Supplementary Note: Side-chain replacements in an antibody Fv directed at a DUF6673 domain-containing protein

The target was a DUF6673 domain-containing protein from Oscillospiraceae, possibly one domain of a longer protein. The binder was an antibody Fv, a paired heavy-chain and light-chain variable domain. Residues are numbered sequentially along each chain as shown, not by an antibody scheme.

Target sequence: MRINGVELPLDLYDLETAGRVQKALCNLSQELGALERKDVDWCESLREQMGAICRFFDTAFGKGTARRLFGRRQNLRSGYDAVNEFFRAFYEIRSRPDML

Starting Fv, heavy chain then light chain: VH: QVQLLESGGKLVKPGGSLRLSCAASGFTFQLFGMIWIRQAPGKGLEWISYIDNINGNTIYADSLMGRFTISRDNAKNSLYLQMNSLRTEDTAVYYCARADFVKGGGGSTSESLYHWGQGTLVTVSS VL: DIVMTQSPLSLPVTPGEPASISCRSSQSLVDSNGDNYLEWYLQKPGQSPQLLIYLASNRASGVPDRFSGSGSGTDFTLKISRVEAEDAGVYYCMQNLEKPWTFGGGTKVEIK

Computed backbone of the complex, before any changes:
Amino acid sequence: MRINGVELPLDLYDLETAGRVQKALCNLSQELGALERKDVDWCESLREQMGAICRFFDTAFGKGTARRLFGRRQNLRSGYDAVNEFFRAFYEIRSRPDML
Amino acid sequence: QVQLLESGGKLVKPGGSLRLSCAASGFTFQLFGMIWIRQAPGKGLEWISYIDNINGNTIYADSLMGRFTISRDNAKNSLYLQMNSLRTEDTAVYYCARADFVKGGGGSTSESLYHWGQGTLVTVSS
Amino acid sequence: DIVMTQSPLSLPVTPGEPASISCRSSQSLVDSNGDNYLEWYLQKPGQSPQLLIYLASNRASGVPDRFSGSGSGTDFTLKISRVEAEDAGVYYCMQNLEKPWTFGGGTKVEIK
């Protein structure tokens, strides 16, 4: 799949890739859920959410991926848009007949 | 702000069918497993079913005997419970809950129910 | 399935006094890491259940420190060091080691 001009191979037929993606999804779920329960100011919350998104892409696709996707200017809407594009591709692959 | 809202509970006759809905908002729905739990009037809590967020795998309590089906629609941020062949013992308040990952001191990961809906009452009576 | 047994069934308590609730499982709830898959929930009158304790001894976010969980294997205890009026309700233990997850029968705490 391609996000922000970056090619991100998503081969869910490869067991190591599937394992990394599953770990990354569980980590993102845990981090965002835990953030909901933190008492932090608004700006720190945005920063921590973006950090969790960056770690998701680095865990799933390798170190440095988040830097390539978002660069130095991190925008939380761009972060969530990238996550939504990932889910669109992920569920499309999971729905294929030969993934049964 | 995380919100879960059940709907669809009503009076049905034994042998009937009913579909419950749970509307989710305030979080990225696709990241969490979802659960149905019921409570008969004046009784305790009973776990019914689970649907995960990764594979869509479902697990049911044995007591349901294949009569209930859990499903989710990630595009609509909604969880469903299809109930068939209803019996009087299915009379209960039905809750949806979000499964949250937590970590233990030994490094294990578990799932805990931080967020529950308000419940919807299903009455099965002649 | 893992059977969860709570005692007592009913617990009347004077405000300011301690309370203790027992939960026993038909199988060990400890995993290979030493973590125990036992949770405690409180259902206040007219409300949905709320999480108090996860993995036997960890307080959930926002739960006062007068609540503590302990135990390992098959025997678990929830303690309230000084009961307050807002603590009234039904307490449930739940195992989440394996699905189906199962609840104890509940302990009703009443404030005298």

All structures and outcomes below were computed by a structure prediction model; none has been tested at the bench.

The modelled site was a helical surface. One part was largely nonpolar or aromatic, with target L25, L28, L32, V83, F87 and Y91. Another was charged, with target E36 and R37 side by side, and target R94 lay near the edge. In the starting Fv, heavy-chain L31 packed against target L28, S29 and F87, and its backbone hydrogen-bonded to S29. Heavy-chain I54 rested on target L25, and heavy-chain N55 hydrogen-bonded to target R94. In CDR-H3, heavy-chain R98 formed a salt bridge with target E36 and heavy-chain D100 formed one with target R37, while heavy-chain F101 lay against C26, S29 and Q30. Light-chain S61 touched target R37. Each mutant below was built on the current lead, the best design up to that point, and compared with it.

1. The first mutant carried the heavy-chain replacements G26→Q/I54→G/Y114→W. Predicted binding was reduced, and the starting Fv remained the current lead. I54 had packed on target L25; G54 made only a slight contact with target Y91. W114 still packed on target R37, as Y114 had, and Q26 gained no lasting contact. Loss of the nonpolar side chain at 54 may have contributed, but the three replacements were not separated.

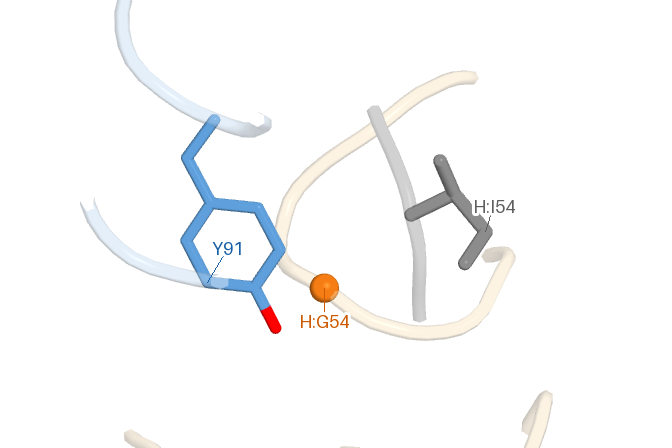
Heavy-chain I54→G near target Y91, with the old side chain in gray, the new one in orange and the target in blue; the old binder is laid onto the new pose. Throughout, dashed lines are the polar contacts of just the one model drawn; only those that persist from model to model count as bonds in the text.

2. Heavy-chain L31→Y/I54→V came next. Predicted binding was strongly reduced, and neither replacement was kept. L31 had packed among target L28, S29 and F87, and I54 on L25. The model could not place the mutant reliably, so no new contacts can be read. Tyrosine is bulkier and more polar than leucine, which may have suited this pocket poorly, but the share due to V54 is unknown.

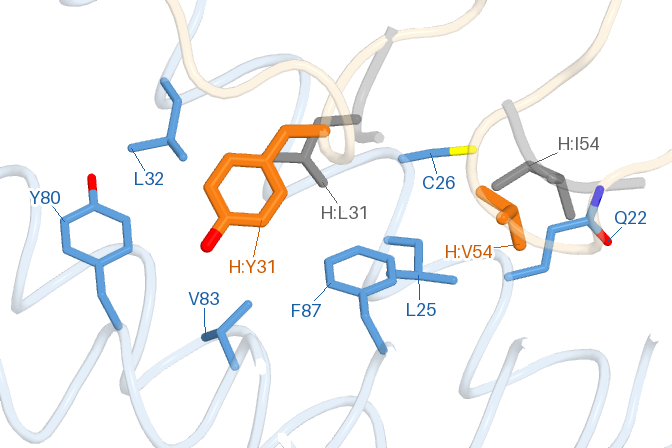
Heavy-chain L31→Y and I54→V beside target Q22, L25, C26, L32, Y80, V83 and F87.

3. A single heavy-chain replacement, R98→H, was then examined. Predicted binding was strongly reduced, so R98 stayed. This arginine had formed a salt bridge with target E36 while lying close to the like-charged target R37. No dependable arrangement was predicted for H98. Histidine is shorter and usually mostly uncharged, so it was probably a weaker partner for the glutamate.

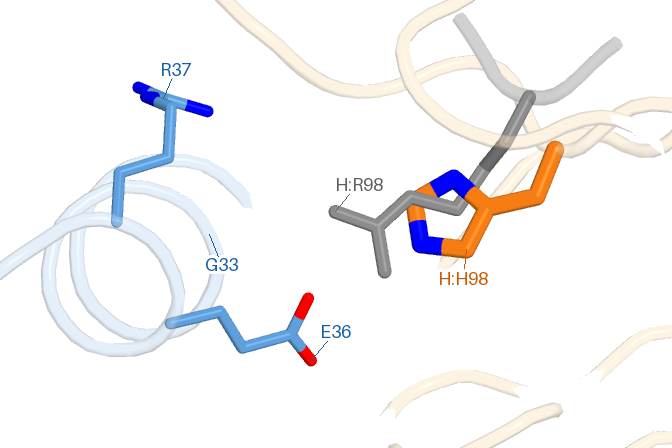
Heavy-chain R98→H beside target G33, E36 and R37.

4. Heavy-chain T28→F was also made alone. Predicted binding was improved, and F28 was carried forward in the new current lead. T28 had only grazed target Y80 and F87, whereas F28 packed against L32, Y80, V83 and F87. Heavy-chain F101 lost its contact with target C26 in the same model. The larger, nonpolar aromatic side chain probably suited this greasy patch better than a small hydroxyl-bearing one.

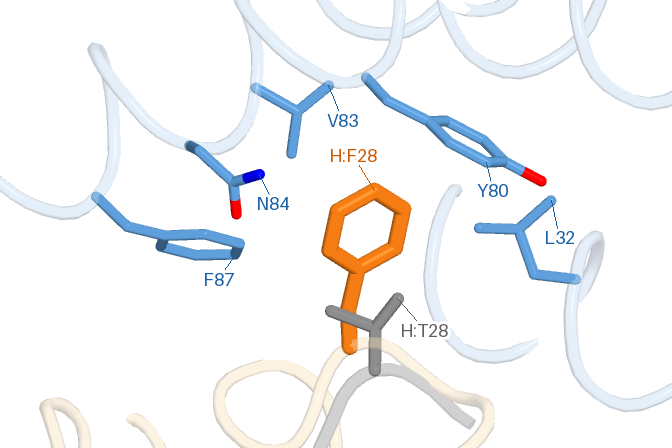
Heavy-chain T28→F beside target L32, Y80, V83, N84 and F87.

5. The heavy-chain triple replacement L31→D/D100→W/F101→H followed. Predicted binding was strongly reduced, and the current lead was retained. Before the change, L31 sat against target L28, S29 and F87, D100 was paired with R37, and F101 packed on S29 and Q30. The mutant's pose was too uncertain to show what replaced them. A charged aspartate is a likely poor match for the nonpolar surroundings of L31, though the effects cannot be divided among the three positions.

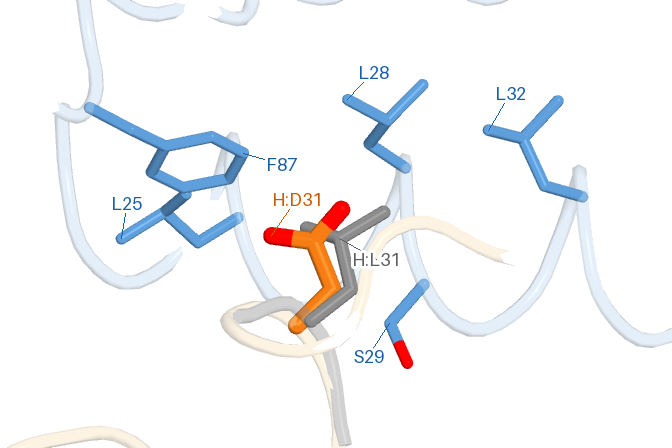
Heavy-chain L31→D near target L25, L28, S29, L32 and F87, with the mutant laid onto the earlier design's pose.

6. In the next mutant the heavy-chain replacements were I54→E/D100→Q/F101→Q. Predicted binding was strongly reduced, and none was adopted. E54 left target L25, contacted and hydrogen-bonded to Q22, and made a backbone hydrogen bond to R94. Q100 packed on target G33 in place of the salt bridge to R37, and Q101 kept only a slight contact with Q30. The new polar contacts evidently did not compensate; loss of the charge pair at 100 is one plausible cause among the three changes.

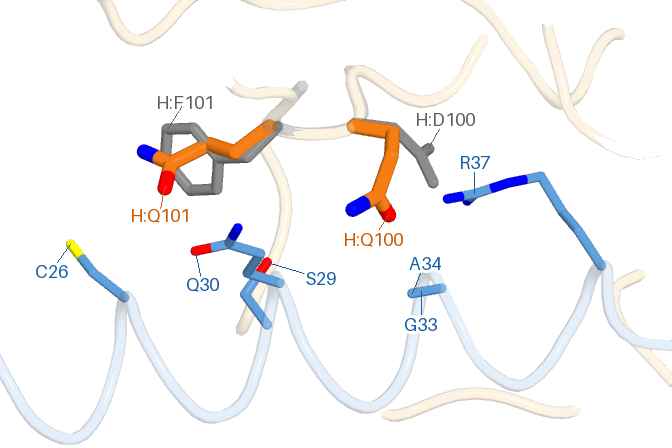
Heavy-chain D100→Q and F101→Q beside target C26, S29, Q30, G33, A34 and R37.

7. Heavy-chain F101→K/K103→A was tested as a pair. Predicted binding was improved, and both replacements entered the current lead. F101 had packed on target S29 and Q30; K101 packed on C26 and Q30. Residue 103 grazed Q30 both before and after. These modest shifts do not explain the gain, nor do they show which replacement was responsible.

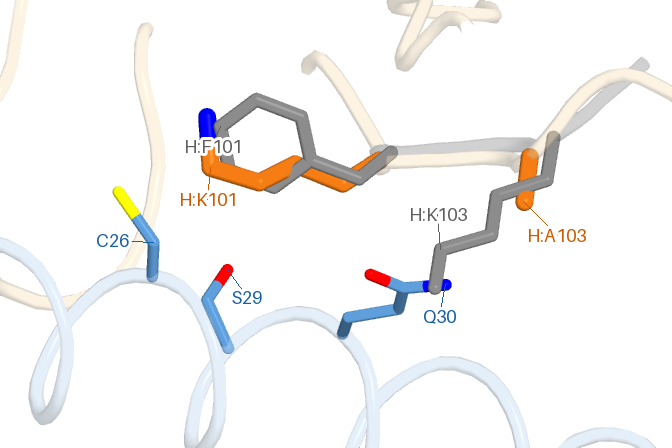
Heavy-chain F101→K and K103→A beside target C26, S29 and Q30.

8. Heavy-chain D100→W was combined with light-chain S61→Y. Predicted binding was strongly reduced, and the current lead was unchanged. D100 had been paired with target R37, while the S61 side chain hydrogen-bonded to the backbone of that same target residue and packed against it. The mutant complex was not placed with confidence. Tryptophan cannot supply the negative charge of D100, a likely handicap, but the effect of Y61 was not isolated.

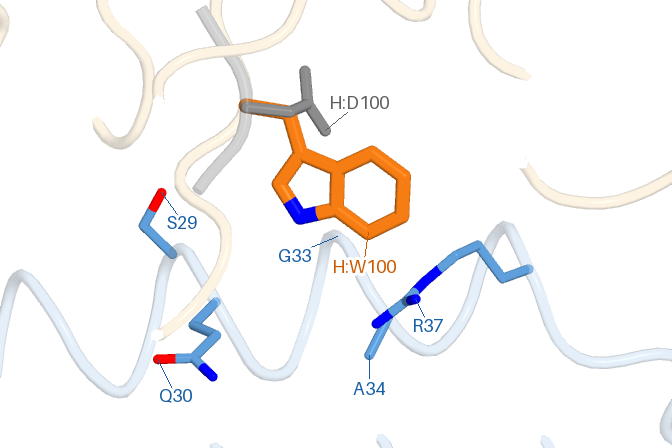
Heavy-chain D100→W beside target S29, Q30, G33, A34 and R37.

9. Heavy-chain T58→K was joined with light-chain Y37→L. Predicted binding was essentially unchanged, and neither replacement was carried forward. Neither position had a lasting target contact before the change, and neither gained one. Their distance from the target probably accounts for the small effect, even though one replacement introduced a charge and the other removed an aromatic ring.

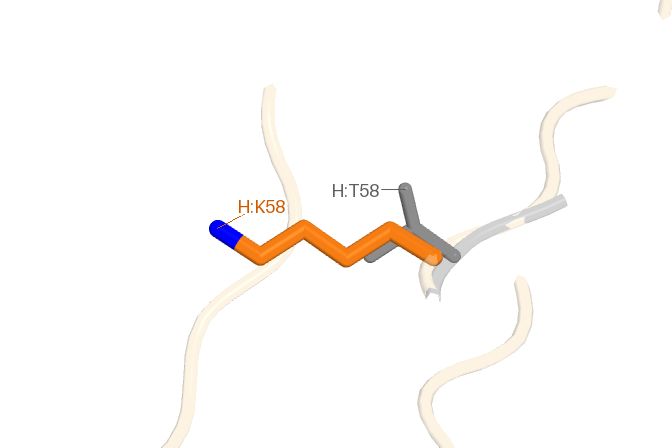
Heavy-chain T58→K, with no target residue close enough to be drawn.

10. The heavy-chain replacements N55→S/V102→E/E111→R were introduced together. Predicted binding was improved, and all three were carried forward in the current lead. N55 had hydrogen-bonded to target R94 through its side chain; S55 instead did so through its backbone. E102 grazed target Q30, R111 had no lasting contact, and K101 lost its contact with C26. The contacts do not account clearly for the gain, which cannot be assigned to any one replacement.

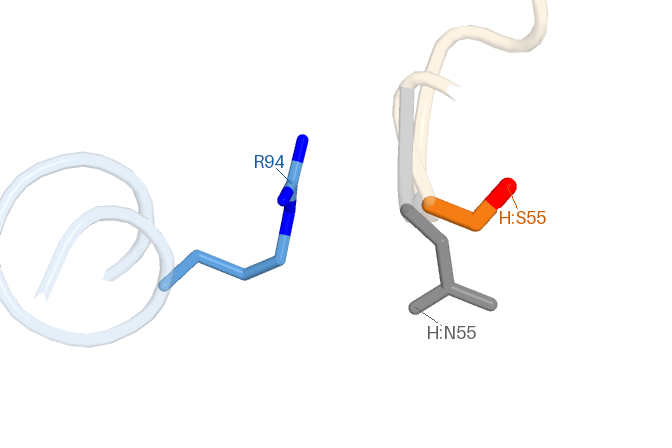
Heavy-chain N55→S beside target R94.

11. Heavy-chain L31→Y/D100→K/A103→V formed the next mutant. Predicted binding was strongly reduced, so L31, D100 and A103 were kept. These residues had respectively packed around target L28, S29 and F87, paired with R37, and rested on Q30. No trustworthy pose emerged for the mutant. K100 would place a positive charge where D100 had faced a positive arginine, a probable source of repulsion, although Y31 and V103 were changed too.

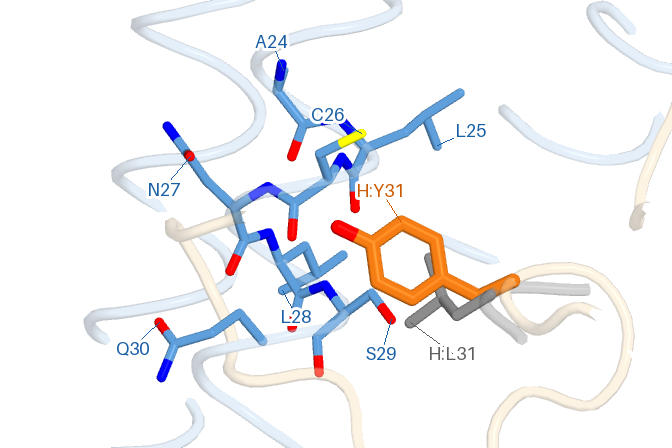
Heavy-chain L31→Y near target A24, L25, C26, N27, L28, S29 and Q30, with the mutant laid onto the earlier design's pose.

12. Three heavy-chain replacements, F28→L/F32→P/G56→N, were made at once. Predicted binding was strongly reduced, and none was retained. L28 still packed on target Y80 and V83 but no longer on L32 or F87. P32 lost the packing of F32 on S29, and N56 lost a slight contact with R94. The smaller nonpolar surface at 28 and 32 may have contributed, without showing which change mattered most.

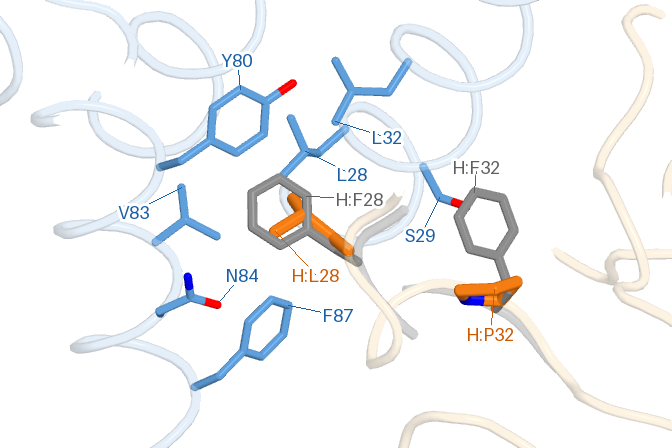
Heavy-chain F28→L and F32→P beside target L28, S29, L32, Y80, V83, N84 and F87.

13. Heavy-chain F28→Y/F32→W/S55→N was then tried. Predicted binding was strongly reduced, and the current lead stood. Y28 contacted target Y80 and N84 rather than L32, Y80, V83 and F87. W32 packed on S29 and G33, but N55 lost the backbone hydrogen bond to R94, and L31 lost both its packing on S29 and its backbone hydrogen bond there. K101 regained C26, and E102 formed a salt bridge with R37. Those gains did not offset the losses; the added hydroxyl at 28 may have suited the nonpolar patch less well.

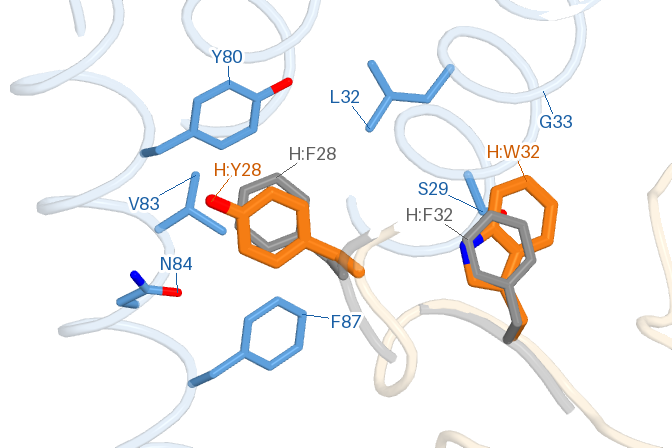
Heavy-chain F28→Y and F32→W beside target S29, L32, G33, Y80, V83, N84 and F87.

14. Heavy-chain D100→Q was paired with light-chain W101→F. Predicted binding was strongly reduced, and both original residues stayed. D100 had formed a salt bridge with target R37; Q100 only grazed S29, Q30, G33 and R37. Light-chain residue 101 had no lasting target contact in either form. Glutamine is polar but uncharged, so losing the charge pair is a likely cause, though an indirect effect of F101 in the light chain was not excluded.

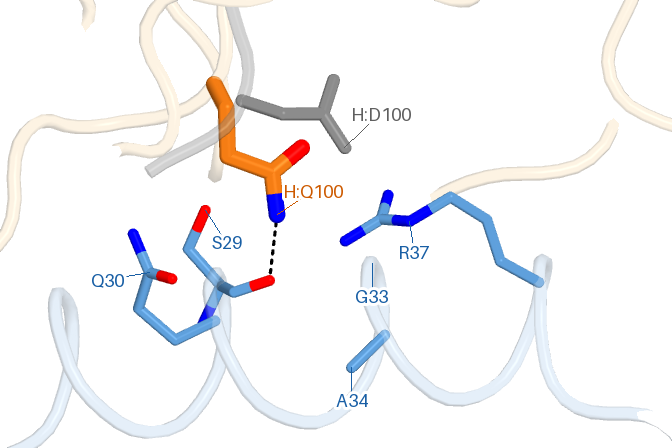
Heavy-chain D100→Q beside target S29, Q30, G33, A34 and R37.

15. Heavy-chain L31→S/I54→E was the next combination. Predicted binding was strongly reduced, and the current lead was kept. L31 had packed on target L28, S29 and F87, while I54 had rested on L25 and formed a backbone hydrogen bond to R94. The mutant's placement was not reliable enough to compare. Both new side chains are more polar than those they replaced, which was probably unfavorable here, but their effects were not separated.

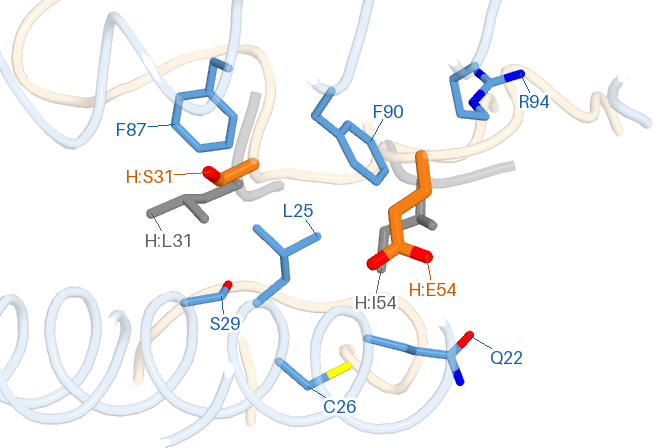
Heavy-chain L31→S and I54→E near target Q22, L25, C26, S29, F87, F90 and R94, with the mutant laid onto the earlier design's pose.

16. Heavy-chain I54→N was examined alone. Predicted binding was reduced, and I54 remained. N54 kept the backbone hydrogen bond to target R94 but lost the packing on L25, and the neighboring S55 lost its own backbone hydrogen bond to R94. A polar amide was probably a poorer partner for the leucine than isoleucine had been.

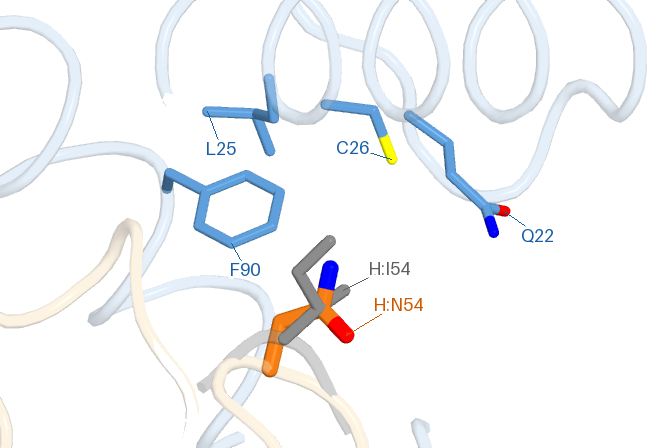
Heavy-chain I54→N beside target Q22, L25, C26 and F90.

17. At the same heavy-chain position, I54→Y was made alone. Predicted binding was reduced, and the replacement was dropped. Y54 kept both the packing on target L25 and the backbone hydrogen bond to R94, yet S55 again lost its backbone hydrogen bond to R94. Contact with L25 was therefore not sufficient by itself; the bulkier ring may have fitted less well.

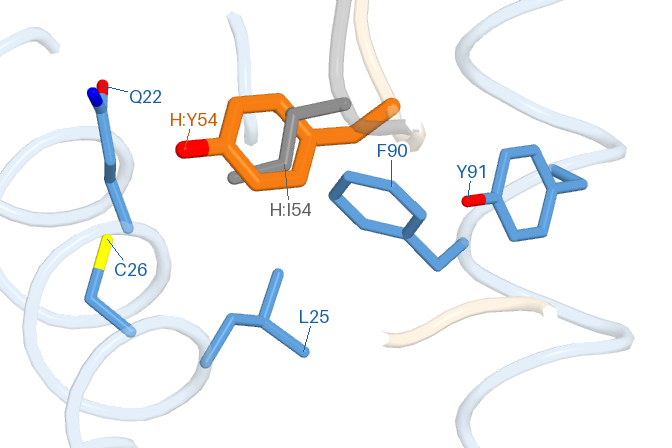
Heavy-chain I54→Y beside target Q22, L25, C26, F90 and Y91.

18. Heavy-chain D100→R was tested as a single replacement. Predicted binding was strongly reduced, and D100 was retained. D100 had formed a salt bridge with target R37 despite lying near the like-charged E36. The model gave no settled pose for the mutant. Reversing the charge probably exchanged attraction to R37 for repulsion.

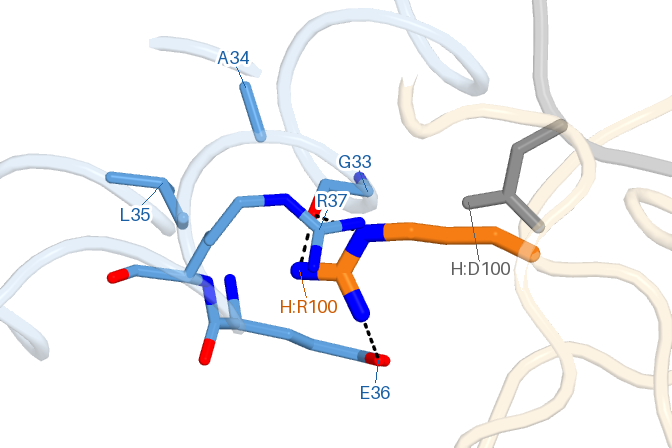
Heavy-chain D100→R beside target G33, A34, L35, E36 and R37.

The best design overall was the lead established in paragraph 10, carrying heavy-chain T28→F/N55→S/F101→K/V102→E/K103→A/E111→R. Its predicted binding was strongly improved relative to the starting Fv.

Final Fv, heavy chain then light chain: VH: QVQLLESGGKLVKPGGSLRLSCAASGFFFQLFGMIWIRQAPGKGLEWISYIDNISGNTIYADSLMGRFTISRDNAKNSLYLQMNSLRTEDTAVYYCARADKEAGGGGSTSRSLYHWGQGTLVTVSS VL: DIVMTQSPLSLPVTPGEPASISCRSSQSLVDSNGDNYLEWYLQKPGQSPQLLIYLASNRASGVPDRFSGSGSGTDFTLKISRVEAEDAGVYYCMQNLEKPWTFGGGTKVEIK

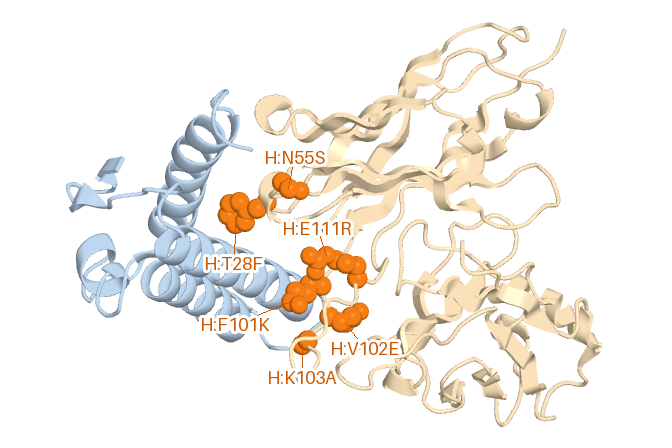
The whole final complex, with the target in pale blue, the binder in pale orange and the side chains that differ from the start as orange spheres.

Taken together, the predictions favored a binder that matched both the nonpolar and the charged parts of this site. At heavy-chain 28, they favored phenylalanine against target L32, Y80, V83 and F87. Its gain over threonine was isolated; the poorer results with leucine and tyrosine came with other changes. At heavy-chain 31, leucine was favored against L28, S29 and F87. Tyrosine, aspartate and serine all accompanied strong reductions, but never as single replacements.

Heavy-chain 54 favored isoleucine over target L25. Asparagine and tyrosine each reduced predicted binding alone, so both polarity and excess bulk are best avoided there. Glycine, valine and glutamate also fared worse, though only in combinations. Nearby, a backbone hydrogen bond from S55 to target R94 accompanied the best design, but the value of serine itself was not isolated.

The charged pair called for opposite charges in register: heavy-chain R98 for target E36, and heavy-chain D100 for target R37. Histidine at 98 and arginine at 100 were each strongly unfavorable alone. Glutamine, lysine and tryptophan at 100 fared no better in combinations, so a negative side chain is the predicted need there.

At heavy-chain 101 and 103, lysine and alanine were favored as a pair, for reasons the contacts leave open. Heavy-chain 32 and light-chain 61 touched the target, but their individual preferences remain unresolved. Heavy-chain 58 and light-chain 37, away from the target, tolerated their joint replacement and offered little predicted leverage.